Designing a minibinder for the Galdieria molybdopterin synthase sulfur carrier subunit

The chemical problem at this site is to cover exposed aromatic and aliphatic side chains while accommodating the charges and backbone groups around them. Burying a greasy surface is generally favorable, but a polar group that loses its water needs a new partner. The target is the sulfur carrier subunit of molybdopterin synthase from Galdieria, and the binder is a helical protein of 89 residues. All structures and binding effects here come from a computational model's assessment of the interface, with nothing measured.

Target sequence: MTTCCEVTILLFASAKEAMKCSRLQLVVSHSTCVRELVNQILPKEYPALTEFLKFSQIALNCEYIDKDSNHLLQQGDEIAIIVPVSGG

Starting binder: SRIERLIKKLSKKRAMQVIHLLSLFAYAAKSIDLEAFKTMKKIARKFVKKARKDAKGKLKEQGIAIINIFNIVAKEEREIEKKLKKLHQ

Backbone model:
Amino acid sequence: MTTCCEVTILLFASAKEAMKCSRLQLVVSHSTCVRELVNQILPKEYPALTEFLKFSQIALNCEYIDKDSNHLLQQGDEIAIIVPVSGG
Amino acid sequence: SRIERLIKKLSKKRAMQVIHLLSLFAYAAKSIDLEAFKTMKKIARKFVKKARKDAKGKLKEQGIAIINIFNIVAKEEREIEKKLKKLHQ
């Protein structure tokens, strides 16, 4: 029935600064999983995120999830890129 | 510190999750970013909920350590949130 869904990428700290926005909207095909989003789609669509994704942890709908998870994305999902904060 | 000692009880993965989350709380407070602070608060709530389950099972020491870390910061978190809400009105 549904051929795609829209998900939101939440950005903080250095990733927010690099992308100059706090949120990205992204349309993905039906049956896209977290692993594909993090390892394939986001680096291709937003090359500036590639290094952040390498060193960050990911939360799906505010729950930590492995970057290699086969969990299927659903309409309205929020994916937070939990970047390390340098300095101190 | 007490938080550092508690973090040492965690697996490397859980320790990094806690460290990154606490660092982003501090960043959100410093940046006066209420929406980021609220998001980190939701993540922390779900993280602690899982820790309570772990505390009753095979990962007891790790679960208790996480609960204690977030109990230590809870008072400060509430005060910071009040300040951020005031600044956004």
């Amino acid at each position: 029935m549904t051929t795609c869904c829209e998900v939101t990428i939440l950005l903080f700290a250095s990733a927010k600064e690099a992308m100059k926005c706090s949120r990205l909207q992204l349309v993905v095909s039906h049956s896209t999983c977290v692993r594909e989003l993090v390892n394939q789609i986001l680096p291709k669509e937003y090359p500036a995120l590639t290094e952040f994704l390498k060193f960050s942890q990911i939360a799906l709908n505010c729950e930590y999830i492995d970057k290699d998870s086969n969990h299927l994305l659903q309409q309205g999902d929020e994916i937070a890129i939990i970047v390390p904060v340098s300095g101190g | 510190s007490r938080i550092e000692r508690l973090i040492k009880k965690l697996s490397k993965k859980r320790a990094m999750q806690v460290i990154h989350l606490l660092s982003l709380f501090a960043y959100a407070a410093k940046s006066i970013d209420l929406e980021a602070f609220k998001t980190m608060k939701k993540i922390a709530r779900k993280f602690v909920k899982k820790a309570r389950k772990d505390a009753k099972g095979k990962l007891k020491e790790q679960g208790i350590a996480i609960i204690n870390i977030f109990n230590i910061v809870a008072k400060e978190e509430r005060e910071i949130e009040k300040k951020l809400k005031k600044l956004h009105q």

The binder starts out using helices 2 and 3. On helix 2, its Gln17 meets target Gln57 and Tyr64, while its His20, Leu24 and Tyr27 cover target Ala13, Ile82, Pro84 and Val85. Helix 3 runs from target Phe12 to Cys62 and Tyr64. Salt bridges join binder Lys13 to target Asp66 and binder Asp33 to target Lys16. Each round mutates the parent, meaning the best design so far, and is compared with it.

Round 1 tries K13L/Q17M/L24W, and predicted binding is weaker. Binder Trp24 reaches target Phe12 and Ala13 and hydrogen bonds to the backbone of Val83. However, Leu13 gives up the salt bridge to target Asp66, and Met17 loses target Gln57 and the backbone hydrogen bond with Tyr64. The polar losses may outweigh the added packing, and the starting design remains the parent.

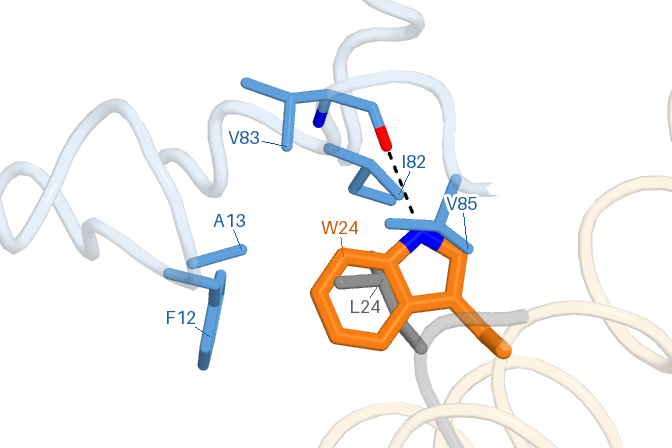
L24W beside target Phe12, Ala13, Ile82, Val83 and Val85, with the old side chain gray, the new one orange and target residues blue. Here and below, any dashes link polar atoms that lie close in one sampled model; the text goes by what most predictions agree on, which may be fewer bonds.

Round 2, I43V, leaves predicted binding about the same. Valine is a carbon shorter but still touches target Cys62 and Tyr64, which suggests that either branched side chain can serve here. The mutation is not kept.

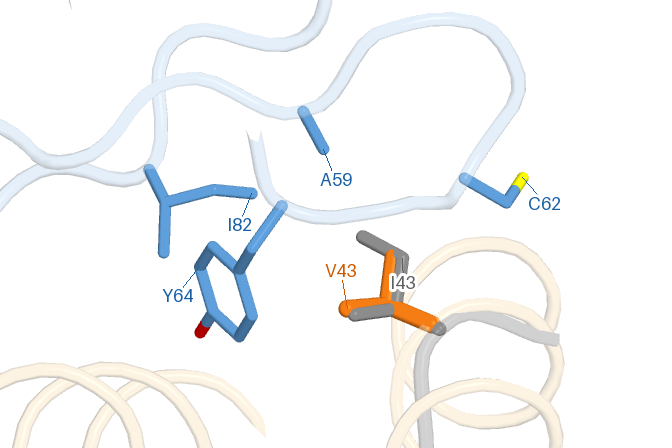
I43V with target Ala59, Cys62, Tyr64 and Ile82.

Round 3 makes M40Y, which is expected to help. Binder Met40 lies against target Phe12, whereas Tyr40 has no stable target contact. Elsewhere, binder His20 gains a hydrogen bond to the backbone of target Phe55 and packing against Ser56 and Ile82, while some contacts lapse, including binder Leu24 with target Val85. The benefit may therefore come indirectly, from a shift in how the helices sit. This design becomes the parent.

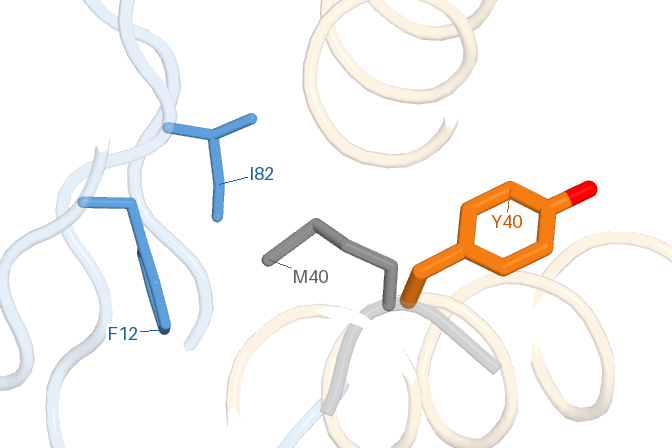
M40Y with target Phe12 and Ile82.

Round 4, L24M/I43A/F47H, is far inferior by the score. In the parent, Leu24 covers target Phe12 and Ile82, Ile43 sits among target Ala59, Cys62, Tyr64 and Ile82, and Phe47 meets target Tyr64. The variant cannot be placed reliably. Disturbing so much hydrophobic packing is a plausible cause, though no single mutation can be blamed.

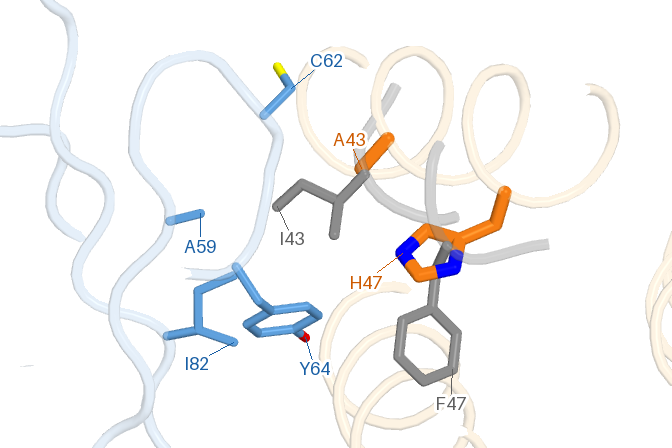
I43A and F47H near target Ala59, Cys62, Tyr64 and Ile82.

With K13D/L21F/K46R in round 5, predicted binding is much weaker. Binder Phe21 gains packing against target Tyr64, and Arg46 trades a hydrogen bond to the target's Asn61 backbone for a salt bridge with Glu63. Meanwhile the bridge to target Asp66 disappears, binder Gln17 lets go of target Tyr64, and binder His20 loses target Phe55. The new contacts apparently cannot replace that polar network.

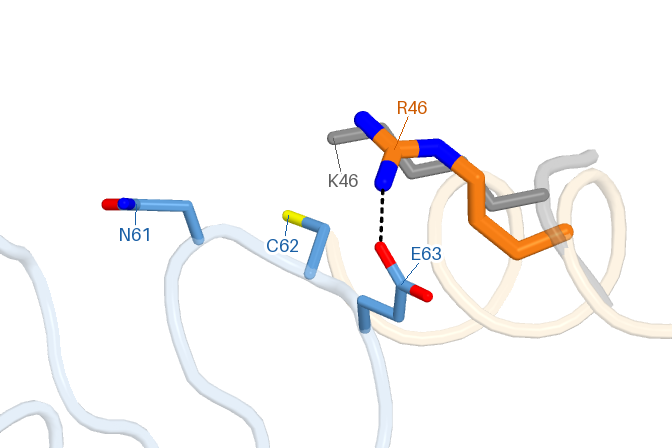
K46R beside target Asn61, Cys62 and Glu63.

Round 6 introduces L21D/S23T/E35V and is expected to hurt considerably. Binder Asp21 gains a backbone hydrogen bond with target Tyr64. Thr23 still touches target Val85 but lacks serine's bond to its backbone, and Val35 exchanges a salt bridge with target Arg23 for contact with Phe12. Besides those lost bonds, putting a carboxylate near a hydrophobic patch may be costly.

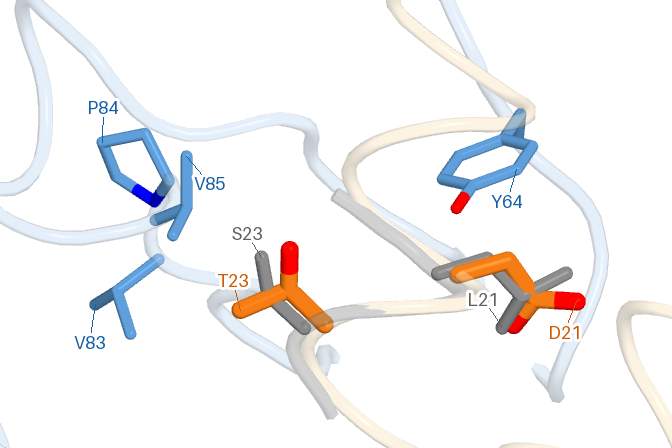
S23T and L21D with target Tyr64, Val83, Pro84 and Val85.

In round 7, K13M/Y27N/I43V gives far weaker predicted binding, with no dependable bound arrangement. I43V alone is neutral on the starting design, so suspicion falls on the other two mutations. They remove the charge that pairs with target Asp66 and the ring that covers target Phe12 and Ala13.

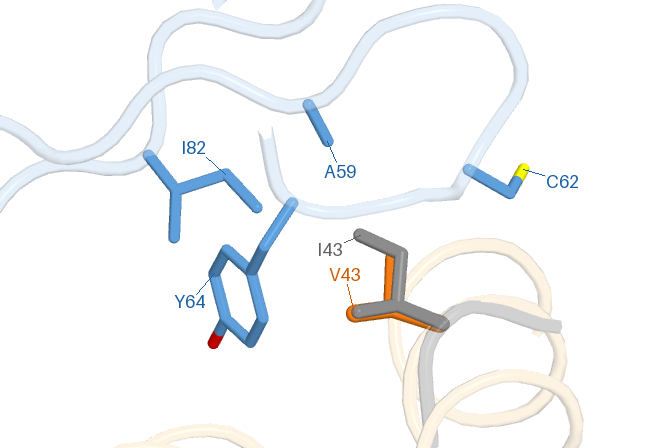
I43V among target Ala59, Cys62, Tyr64 and Ile82.

Round 8 changes only A36M and is far inferior by the score. Both side chains touch target Phe12. With methionine, despite some gains elsewhere, binder His20 loses target Ser56 and Val83, and binder Leu24 loses target Ile82. My reading is that alanine allows a close approach to the ring, while extra bulk displaces helix 2.

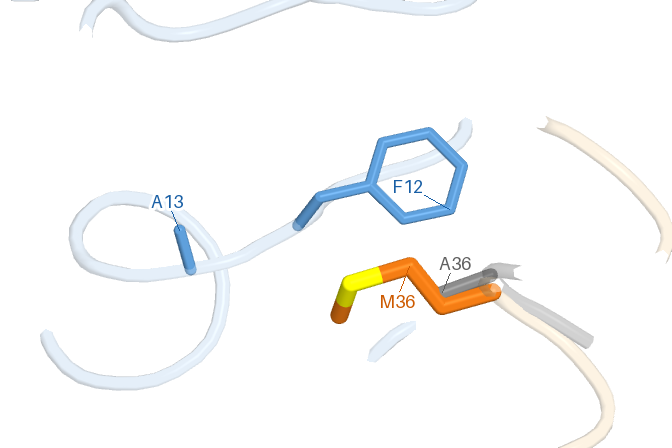
A36M next to target Phe12 and Ala13.

Round 9, Q17I/A36W/K42I, is expected to hurt greatly. The parent's residues contact target Tyr64, Phe12 and Cys62, respectively, but the model finds no convincing placement for the variant. Tryptophan at binder position 36 fits the crowding explanation, although the other mutations could contribute.

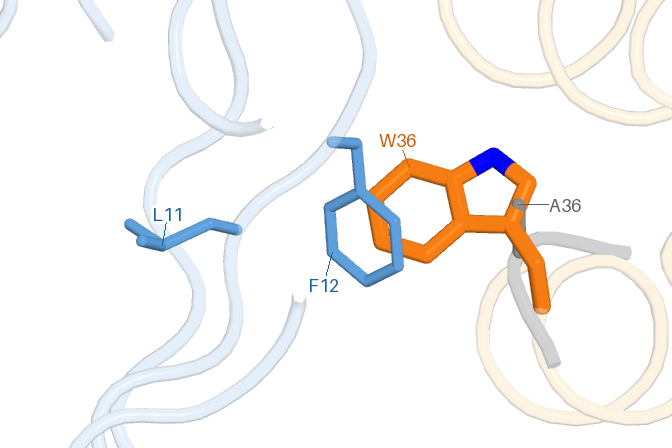
A36W laid onto the parent's pose, with target Leu11 and Phe12.

Round 10 tests S23Q, and predicted binding is weaker. Glutamine keeps both the packing and the backbone hydrogen bond at target Val85. Yet binder His20 loses target Phe55, Ser56 and Ile82, while binder Lys46 picks up target Cys62 and Glu63. The longer side chain seems to preserve its own contacts at a neighbor's expense.

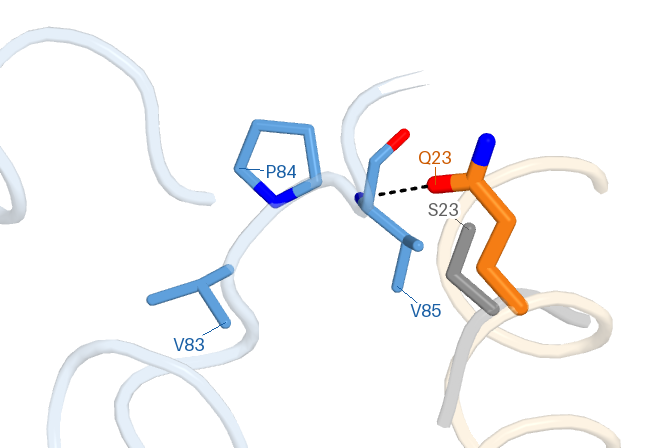
S23Q alongside target Val83, Pro84 and Val85.

Round 11, K13E/Q17N/E35Y, is inferior by the score. Binder Glu13 puts a negative charge close to target Asp66, and Tyr35 replaces the salt bridge to target Arg23 with a hydrogen bond and packing. Asn17 retains target Tyr64 and adds a hydrogen bond to Gln57. Poorer charge matching is a likely contributor.

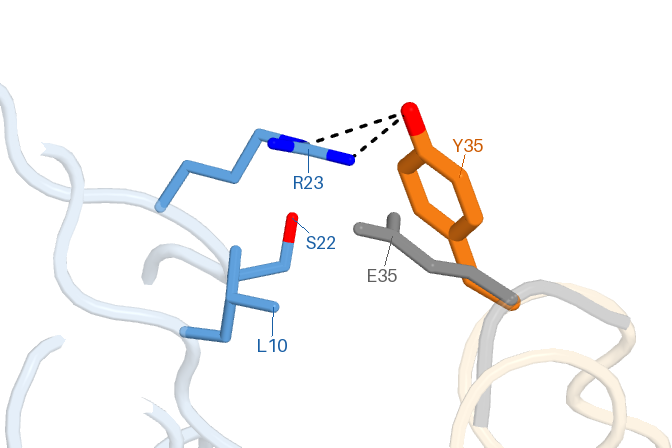
E35Y with target Leu10, Ser22 and Arg23.

Q17Y, in round 12, is about level with the parent by the score. Tyrosine preserves the packing and backbone hydrogen bond with target Tyr64, touches Gln57 and hydrogen bonds to Asp66. There appears to be room for a ring, but the extra contacts bring no clear benefit, and the binder keeps Gln17.

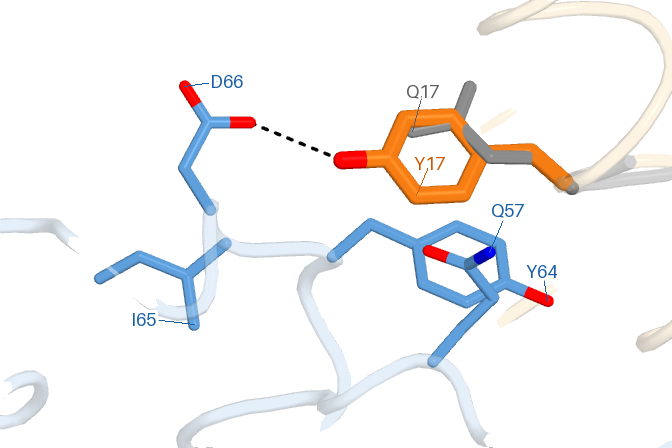
Q17Y near target Gln57, Tyr64, Ile65 and Asp66.

Round 13 combines M16D/S23A/I43V, and predicted binding is stronger. Where binder Met16 only grazes target Gln57, Asp16 hydrogen bonds to it. Ala23 stays against target Val85 without serine's hydrogen bond, and Val43 holds target Cys62 and Tyr64 but no longer reaches Ala59 or Ile82. Binder Leu21 also settles against target Tyr64, and binder Lys46 against target Glu63. The new hydrogen bond is an attractive explanation, but it is not isolated. All three mutations pass into the new parent.

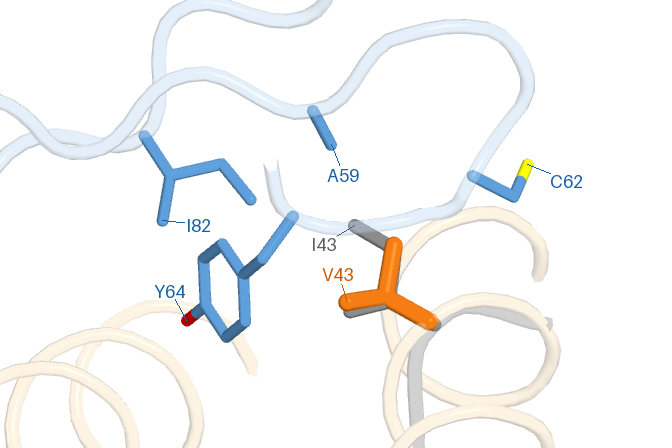
I43V facing target Ala59, Cys62, Tyr64 and Ile82.

Round 14 tries L24Y/A26F/K46R, which is far inferior by the score and yields no trustworthy complex. In the parent, Leu24 fits against target Phe12 and Ile82, Ala26 just brushes target Ser86, and Lys46 bonds to the target's Asn61 backbone. All three replacements are larger, so crowding is possible.

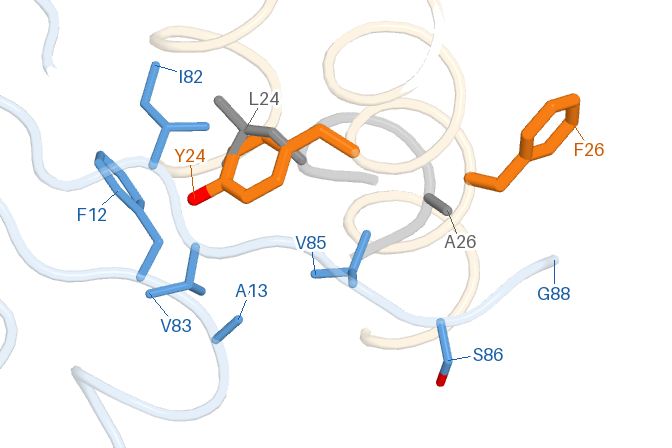
L24Y and A26F with target Phe12, Ala13, Ile82, Val85 and Ser86.

In round 15, Q17N alone makes predicted binding much weaker. Asparagine keeps the interactions with target Tyr64 and forms a hydrogen bond to Gln57. However, binder Asp16 loses its own bond to that residue, and binder Leu24 loses target Ile82. The shorter amide may compete with Asp16 for a partner and pull the helix out of position.

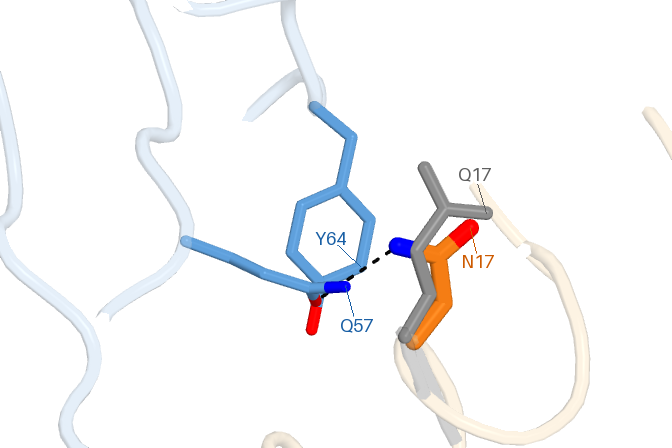
Q17N beside target Gln57 and Tyr64.

Round 16, Q17L/D33G/V43K, is expected to hurt severely, and the binder's placement becomes uncertain. The mutations remove the amide beside target Gln57 and Tyr64, delete the carboxylate paired with target Lys16, and put a charge where valine meets target Cys62 and Tyr64. Any of these could matter.

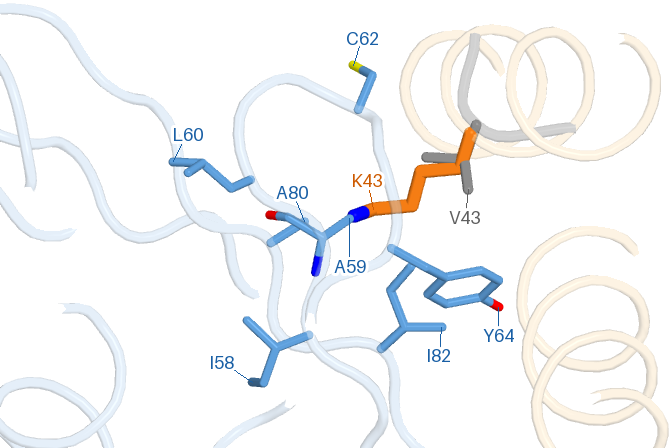
V43K laid onto the parent's pose, with target Ala59, Cys62, Tyr64, Ala80 and Ile82.

Round 17 makes A29K/A44K/N71K and is superior by the score. These binder positions, on helices 2, 3 and 4, have no persistent target contact before or after mutation, so the contacts do not explain the gain. The three lysines are carried forward.

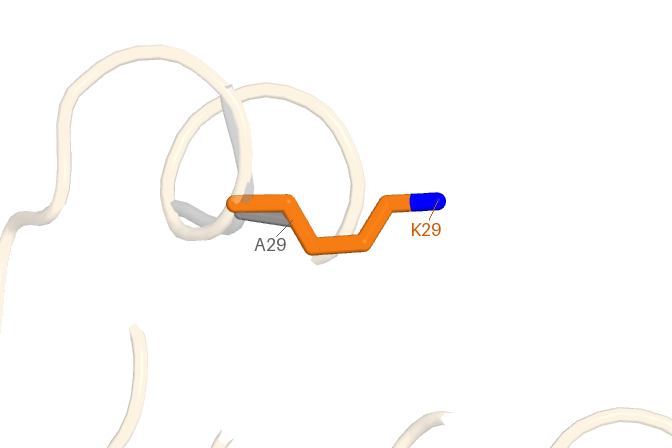
A29K, with no target residue close enough to draw.

Round 18 tests Q17V/Y27F/K42W, and predicted binding is far weaker. The parent uses these positions against target Tyr64, Phe12 and Ala13, and Cys62, but the variant has no reliable docked structure. Valine's low helix propensity, the missing tyrosine hydroxyl and tryptophan's bulk are all candidate causes.

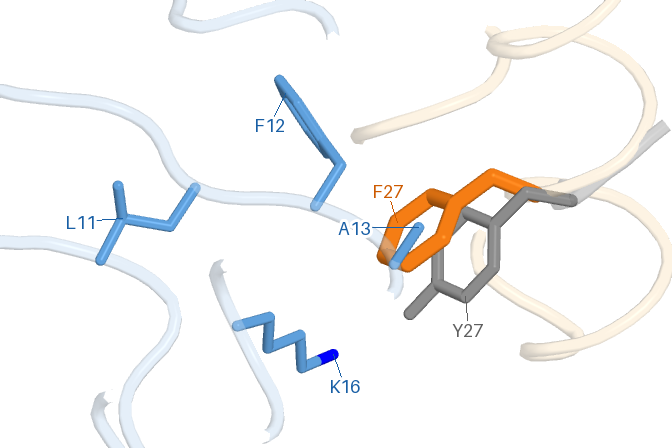
Y27F laid onto the parent's pose, with target Leu11, Phe12, Ala13 and Lys16.

The best design overall comes from round 17 and carries M16D/S23A/A29K/M40Y/I43V/A44K/N71K. Its predicted binding is far stronger than that of the starting binder, and its interface is modelled with confidence.

Final binder: SRIERLIKKLSKKRADQVIHLLALFAYAKKSIDLEAFKTYKKVKRKFVKKARKDAKGKLKEQGIAIINIFKIVAKEEREIEKKLKKLHQ

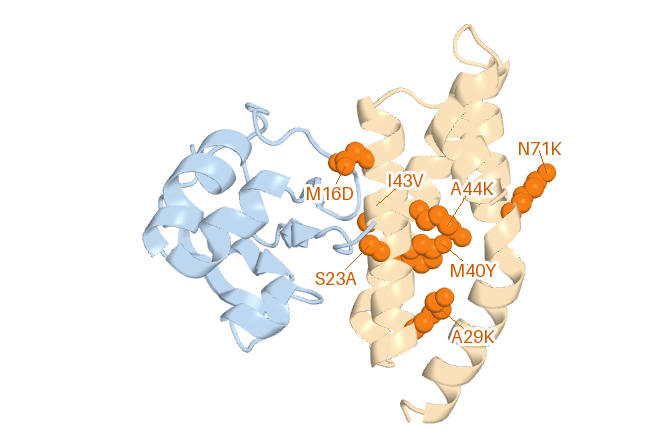
The final complex, with the target pale blue, the binder pale orange and side chains that differ from the start as orange spheres.

For this target, the predictions favor a closely fitted hydrophobic center. Binder Leu24, Tyr27, Ala36 and Thr39 surround target Phe12, while binder Leu21, Val43 and Phe47 cover target Tyr64. Binder position 43 accepts valine or isoleucine, and positions 23 and 36 do best with small side chains. Binder His20 lies against the target's Ile82 to Pro84 stretch and bonds to its Phe55 backbone, and several inferior variants erode these contacts. Tyrosine is preferred to methionine at binder position 40, and the lysines at 29, 44 and 71 are favored as a set, although none of these makes a lasting target contact.

Around that center, the predictions favor matched polar partners: binder Lys13, Asp33 and Glu35 opposite target Asp66, Lys16 and Arg23, binder Asp16 at target Gln57, and binder Lys46 at the target's Asn61 backbone. Support for these pairs comes from combined mutations, so their individual worth is uncertain. Binder position 17 suits glutamine beside target Tyr64, with tyrosine tolerated in the one background tested. The clearest things to avoid in the binder are methionine at 36, glutamine at 23 and asparagine at 17. More tentatively, the predictions also argue against an acid at 13, a charge at 21 or 43, and a large aromatic at 24.